# Mutational analysis of a minibinder designed against Thermocrinis RecO

Target, the DNA repair protein RecO from Thermocrinis (possibly a single domain): MSAKAKVIVIKKFLVGEWDLLAYAYGTVGRCKIFVKRGFHPEESYCGFFEPFNLLTIDYHQSGDLLILNDLVSAKLYSYLALKSYDRFLWMSKVLQTILRWVAYYDSSIFKLLQSFLLLDVKNHNVFDIKLKVSLIKAMGIYRKVEDSSLASIIEKIDQENSLDRLERLRLSEKIYRSINEILEDILKGTLD

Starting binder, 63 residues: DKEEFYFFFFSFFYSLYEQGNEEKLEEFYEQFKKEVGDNEDDDERDILKYMKFLLKELRKRKR

A model of the two together, with the target as the first chain:
Amino acid sequence: MSAKAKVIVIKKFLVGEWDLLAYAYGTVGRCKIFVKRGFHPEESYCGFFEPFNLLTIDYHQSGDLLILNDLVSAKLYSYLALKSYDRFLWMSKVLQTILRWVAYYDSSIFKLLQSFLLLDVKNHNVFDIKLKVSLIKAMGIYRKVEDSSLASIIEKIDQENSLDRLERLRLSEKIYRSINEILEDILKGTLD
Amino acid sequence: DKEEFYFFFFSFFYSLYEQGNEEKLEEFYEQFKKEVGDNEDDDERDILKYMKFLLKELRKRKR
């Protein structure tokens, strides 16, 4: 029986001569999508199954694979990564960050992924902290940070909603690494 | 995790090559090369080699 899903494409692989296997995350959680002849030059699928694209697919399940029946719609977010190398790096970082810690579908997390993915920002370290704090809160795993100076900085970033102010916030690489270690320790606890 | 991050580079750059987008492939190669500098690790070196190979192949195709 066929079904529909919304997914963000993570990566693609060639299978055999011209078939495509895409890894994705969306309304069905993490999934693998098999696209018959997806790399074939006469088919139009290859450009749609690019990293970062938001696809609505019609599929049927075969074991642990989603077999593509039809591509219903696409938002070609991969073109945003073409605008600049910096944007490609940010979009890659967002996708990697979410998928490192999240396997199951959650509507708040999927919304978070999409909103951060589309940001055109240069201050990657500050926005990475913002993303990770937002993810921790969406997962309901917040716990107190014992170092009062680092906790204050995290709270300042968490409470700030102005993109311009976040872009101007100066954060040393040393302090970023310390905060990132704390946030990743919190996220790592969810894997146990 | 570093390996997963670099896989985005390999996949995306191959797509640029397939599309014939020499301008963006060269732009991203030069910016990545600038970012890694003279002290690239083995993974960064492999990415640079792959991007350079793709540029050479694309230029041959357009010749």

The site combined a helical face of RecO, including Leu82, Tyr85, Phe88 and Ser92, with strand residues Ile10 and Lys11 and the loop around Glu50. The binder's first helix laid several phenylalanines across this surface, while its second gathered around target Tyr85. All structures and outcomes described here were computed, and none was measured experimentally.

## 1. R63Q

Binder Arg63, at the C-terminus, had no persistent contact with the target. R63Q likely left complex formation unaffected, and the starting design remained the running best. The variant could not be placed reliably, so its contacts were unknown.

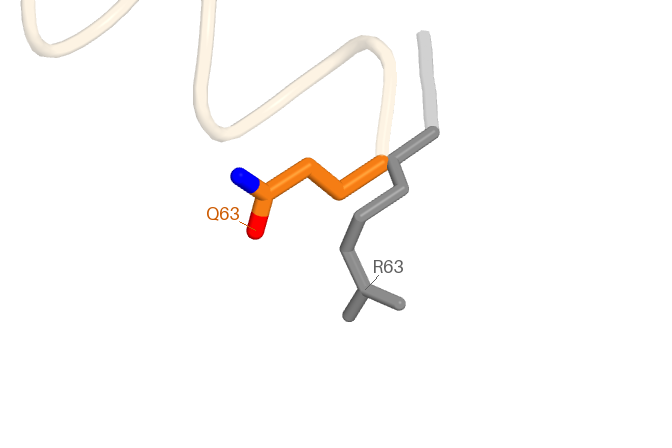
R63Q, with no target residue near enough to draw; close-ups show old side chains in gray, new ones in orange and target residues in blue. Each close-up shows one of several predicted models, with close polar atoms joined by dashes; the discussion ignores those that don't recur across predictions.

## 2. F32E

Binder Phe32, in helix 2, rested against target Tyr85. Carrying F32E, the modelled complex appeared less stable than the running best. No dependable binding mode emerged. A carboxylate was probably a poor substitute for a nonpolar ring beside the tyrosine.

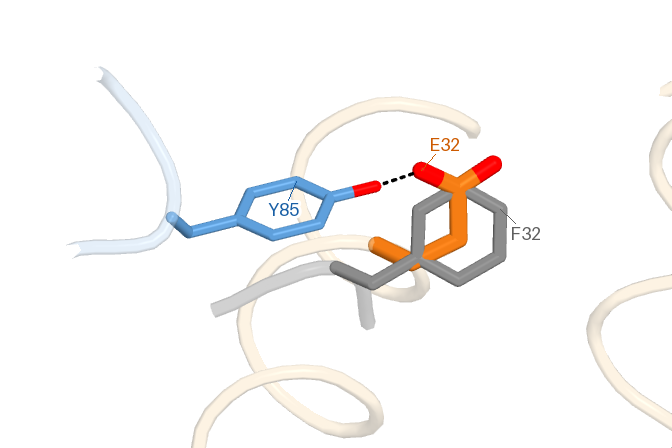
F32E beside target Tyr85.

## 3. E18W

Binder Glu18, in helix 1, only grazed target Lys12, Phe39 and Cys46. Introduced into the running best, E18W produced a predicted loss in binding. The variant's placement was uncertain. The indole may have been too bulky, or a useful charge near target Lys12 may have been lost.

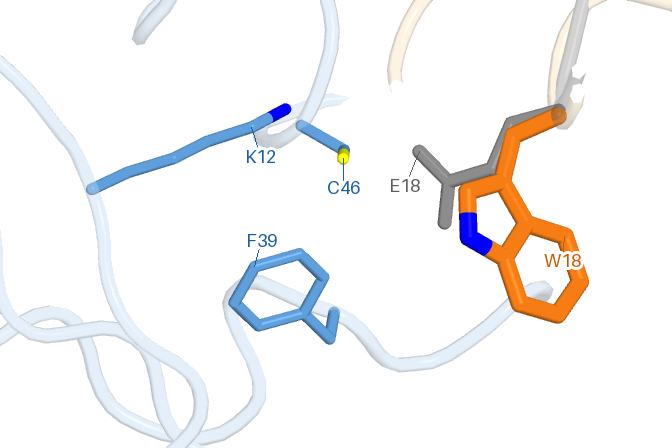
E18W, overlaid on the earlier design's pose, with target Lys12, Phe39 and Cys46.

## 4. F8M

Binder Phe8, in helix 1, lay against target Ile10 and Leu95. The predicted outcome of F8M was a gain of affinity, and the variant became the running best. Met8 kept those partners and added target Ser92 and Gln96, suggesting that a flexible nonpolar chain fitted better than a rigid ring. Elsewhere, binder Glu4 formed a salt bridge with target Lys11 and binder Phe5 reached target Phe88, while binder Phe9 left target Leu89.

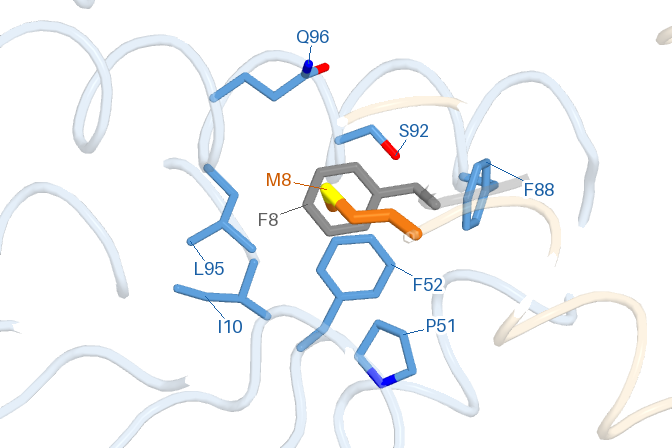
F8M among target Ile10, Pro51, Phe52, Phe88, Ser92, Leu95 and Gln96.

## 5. F12Y

Binder Phe12, in helix 1, sat among nonpolar target residues including Ala81, Leu82 and Phe88. F12Y appeared to impair predicted binding. Tyr12 retained these contacts and hydrogen-bonded to the target backbone at Ser78 and Leu82. Those bonds may not have repaid the cost of burying a hydroxyl.

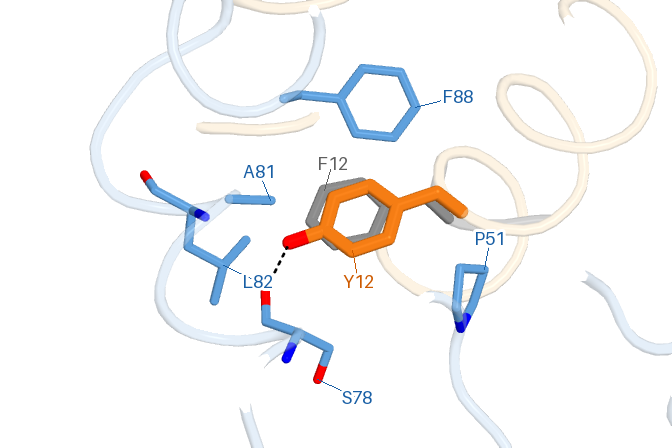
F12Y among target Pro51, Ser78, Ala81, Leu82 and Phe88.

## 6. M8E

Binder Met8 contacted target Ile10, Ser92, Leu95 and Gln96. M8E likely disfavored complex formation, and by a large margin. The variant had no well-defined position on the target. Glutamate resembles methionine in length, so the probable problem was a charge placed against nonpolar side chains.

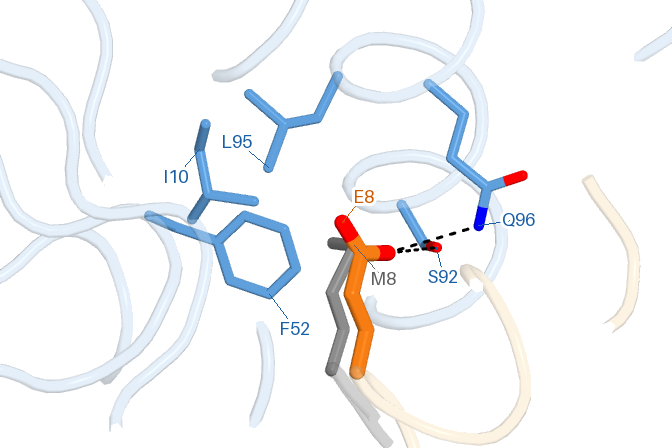
M8E with target Ile10, Phe52, Ser92, Leu95 and Gln96.

## 7. K24S

Binder Lys24, in helix 2, leaned on target Leu82 and hydrogen-bonded to the backbone of that residue and of Lys83. Carrying K24S, the modelled complex appeared far less stable than the running best. No reliable arrangement was found. Serine was presumably too short to reach the carbonyls that lysine had capped at the end of the target helix.

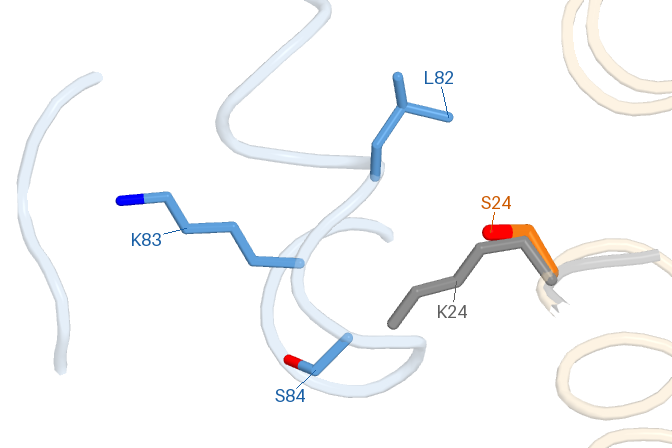
K24S near target Leu82, Lys83 and Ser84.

## 8. F5K/N21I/F28T/F32I

Binder Phe5 touched target Phe88, Leu89 and Ser92, while loop residue Asn21 had no lasting partner. In binder helix 2, Phe28 covered target Ser84, Tyr85 and Phe88, and Phe32 met target Tyr85. Introduced into the running best, F5K/N21I/F28T/F32I produced a large predicted loss in binding. The complex was left unresolved. Removing so much aromatic surface was a plausible cause, but no single mutation could be blamed.

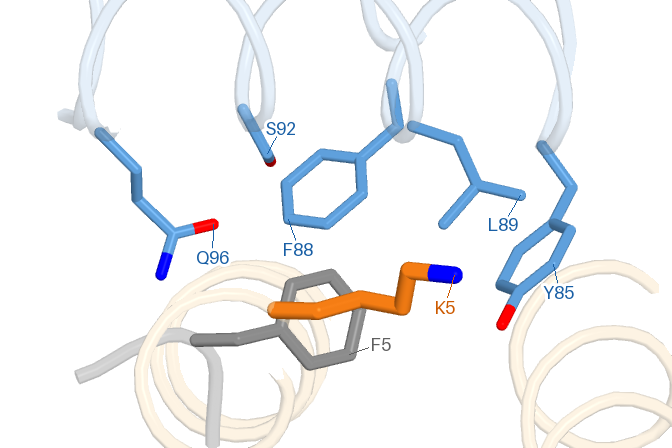
F5K, overlaid on the earlier design's pose, with target Tyr85, Phe88, Leu89, Ser92 and Gln96.

## 9. F7A

Binder Phe7, in helix 1, lay against target Lys11 and Phe13. For F7A, the prediction was a gain of affinity, and the mutation was carried forward. Ala7 merely brushed target Lys11, so the contacts did not explain the gain. Alanine's strong helix propensity or reduced crowding may have helped.

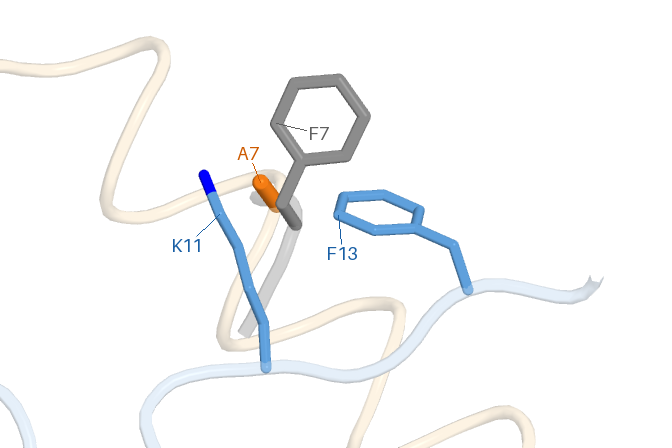
F7A beside target Lys11 and Phe13.

## 10. F12M

Binder Phe12 was surrounded by target Pro51, Ala81, Leu82 and Phe88. F12M appeared to impair predicted binding severely. The variant could not be positioned with confidence. Nonpolar character alone seemed insufficient here, perhaps because a slender, flexible chain filled the pocket poorly.

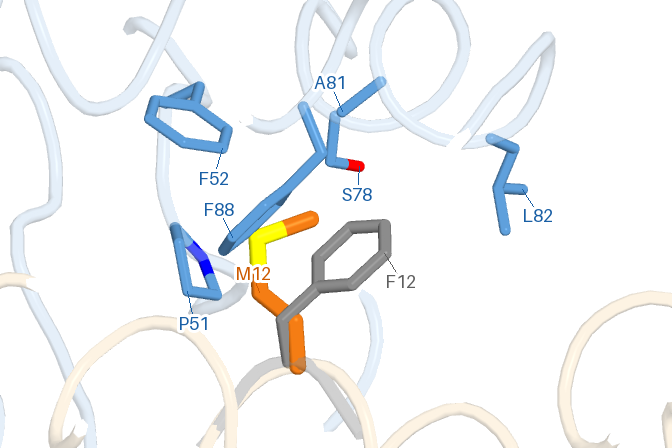
F12M, overlaid on the earlier design's pose, among target Pro51, Phe52, Ser78, Ala81, Leu82 and Phe88.

## 11. F32Y

Binder Phe32 still rested on target Tyr85. F32Y likely disfavored complex formation strongly. Tyr32 kept that contact, and binder Asp1 gained a salt bridge with target Arg100. However, binder Lys24 and Glu27 lost hydrogen bonds to the target backbone at Lys83 and Tyr85, respectively. The added hydroxyl may have shifted helix 2.

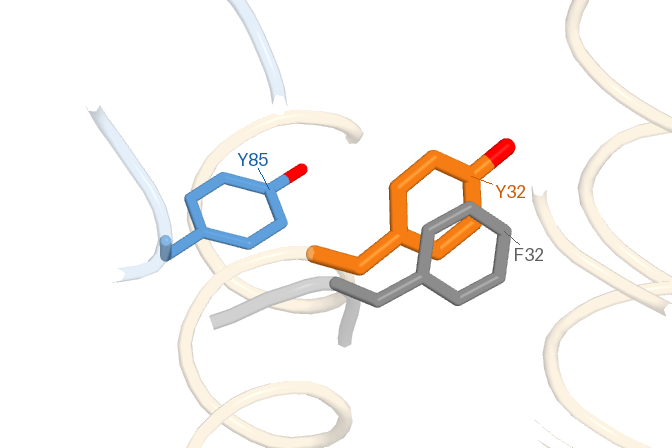
F32Y beside target Tyr85.

## 12. A7W

Binder Ala7 made only marginal contact with target Lys11. Carrying A7W, the modelled complex appeared less stable than the running best. Trp7 reached target Phe13 and binder Glu18 met target Phe39, but binder Glu27 lost its hydrogen bond to the backbone of target Tyr85. As with phenylalanine, a large ring here may have hindered the binder's seating.

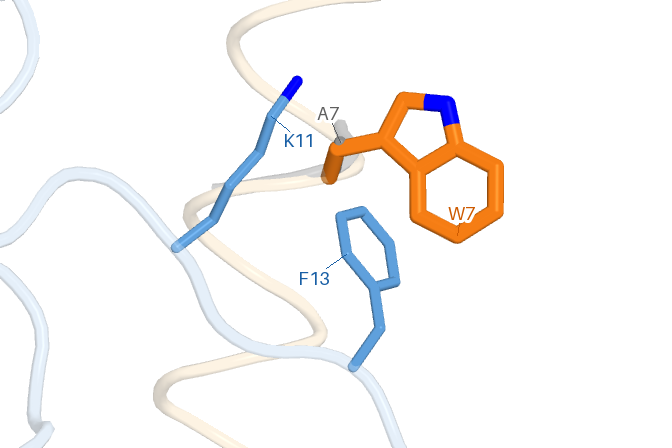
A7W beside target Lys11 and Phe13.

## 13. S15K

Binder Ser15, in helix 1, hydrogen-bonded to target Lys12 and Glu50. Introduced into the running best, S15K produced a predicted loss in binding. Lys15 formed a salt bridge with target Glu50 and touched Leu82. Meanwhile, binder Met8 moved from target Ile10 toward Pro51 and Phe88, and binder Ser11 and Lys24 lost hydrogen bonds to the target backbone. The salt bridge apparently failed to offset the cost of accommodating a longer chain.

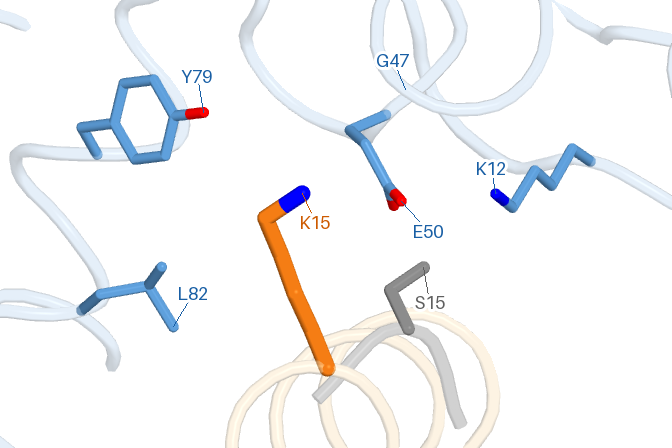
S15K with target Lys12, Gly47, Glu50, Tyr79 and Leu82.

## 14. F9L/Q19R/Q31G/E35Q

In binder helix 1, Phe9 contacted target Tyr85 and Phe88, and Gln19 skimmed target Glu50 and Leu82. In binder helix 2, Gln31 and Glu35 lay against target Tyr85, with Glu35 also hydrogen-bonding to it. The predicted outcome of F9L/Q19R/Q31G/E35Q was a gain of affinity, giving a new running best.

Leu9 retained target Phe88, Arg19 settled against target Leu82, Gly31 scarcely reached target Tyr85, and Gln35 preserved the hydrogen bond. Binder Met8 again traded target Ile10 for Pro51 and Phe88, while binder Ser11 and Ser15 lost hydrogen bonds to target Lys12. Nonpolar packing may have improved overall, but individual contributions could not be separated.

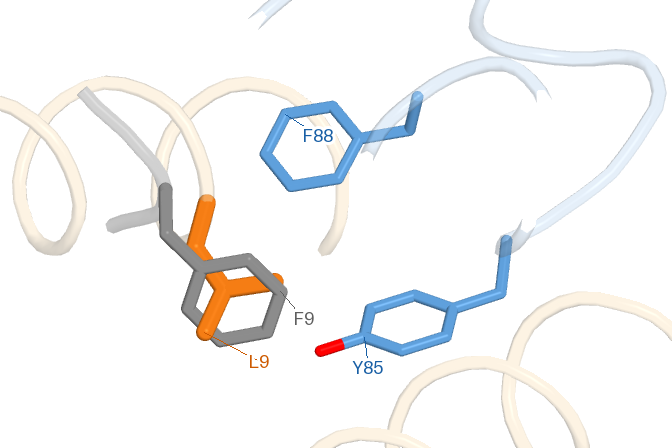
F9L beside target Tyr85 and Phe88.

## 15. S11L

Binder Ser11, in helix 1, hydrogen-bonded to target Glu50 and touched Pro51. S11L appeared to have essentially no effect on predicted binding and was not retained. Leu11 kept only the proline contact. Binder Asp1 and Met8 also disengaged from target Gln96, and binder Glu4 from target Ile10. Added nonpolar surface may have balanced these losses.

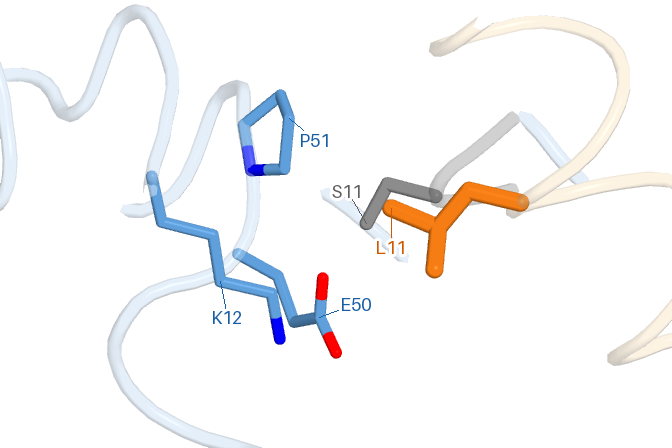
S11L with target Lys12, Glu50 and Pro51.

## 16. E4Q/F12I

Binder Glu4, early in helix 1, rested on target Ile10, while binder Phe12 contacted target Pro51, Phe52, Ser78, Ala81, Leu82 and Phe88. E4Q/F12I likely favored complex formation strongly, and both mutations were carried forward. Gln4 stayed on target Ile10, and Ile12 made a more compact set of contacts with target Phe52, Ala81 and Phe88. A branched side chain may have seated the helix more snugly, although removing the charge at position 4 could also have been responsible.

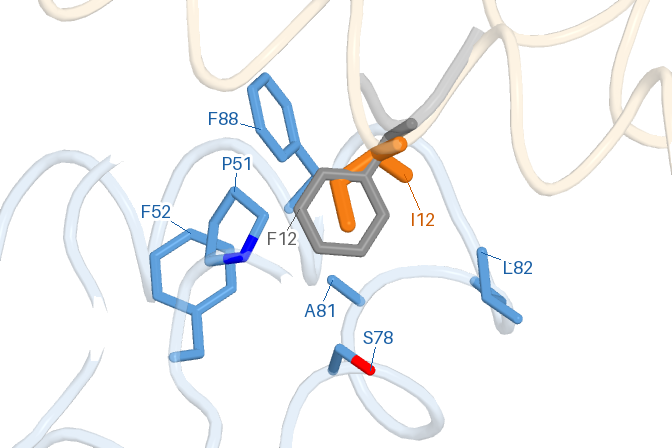
F12I among target Pro51, Phe52, Ser78, Ala81, Leu82 and Phe88.

## 17. L9F/I12V/L16F/Q35S

Binder Leu9 touched target Phe88, and binder Ile12 met target Phe52, Ala81 and Phe88. Binder Leu16 lay on target Leu82, and binder Gln35 hydrogen-bonded to target Tyr85. Carrying L9F/I12V/L16F/Q35S, the modelled complex appeared far less stable than the running best.

Phe9 added target Tyr85, and Phe16 and Ser35 kept their predecessors' partners. Val12 lost target Phe52 and Ala81 while gaining Leu82. Binder Arg19 and Lys24 no longer lay against target Leu82 and Lys83, respectively. An underfilled pocket or crowding by the new rings could have contributed, but neither was tested alone.

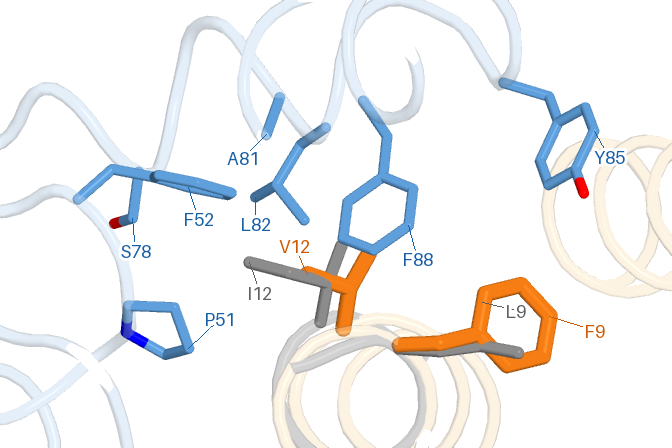
I12V and L9F with target Pro51, Phe52, Ser78, Ala81, Leu82, Tyr85 and Phe88.

## Final design and preferences of the target

The best design came from trial 16 and carried E4Q/F7A/F8M/F9L/F12I/Q19R/Q31G/E35Q. Its interface was modelled confidently, and it was predicted to bind far better than the starting design.

Final sequence: DKEQFYAMLFSIFYSLYERGNEEKLEEFYEGFKKQVGDNEDDDERDILKYMKFLLKELRKRKR

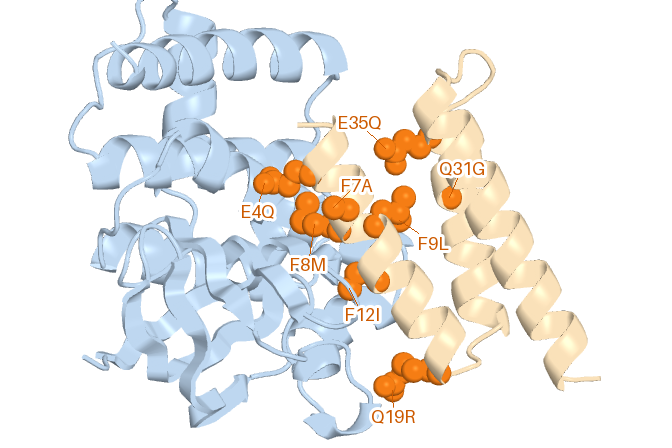
The final complex, with the target in pale blue, the binder in pale orange and side chains that differ from the start as orange spheres.

The predictions favored a nonpolar core around target Phe52 and Phe88, formed by binder Phe5, Met8, Leu9, Ile12 and Phe28. Position 8 preferred a flexible, uncharged chain. Position 12 fared best with isoleucine, introduced together with Gln4, and poorly with tyrosine or methionine. Around target Tyr85, the favored design supplied Phe32 for packing and Glu27 and Gln35 for hydrogen bonds. Binder Leu16 and Arg19 covered target Leu82, and the long Lys24 reached the neighboring target backbone.

The predictions also favored small residues at binder positions 7 and 15. They argued against glutamate at 8, glutamate or tyrosine at 32, tryptophan at 7 or 18, and shortening Lys24 to serine. Added hydrogen bonds and salt bridges did not by themselves improve predicted binding, and a well-fitting side chain appeared to matter more than a large one.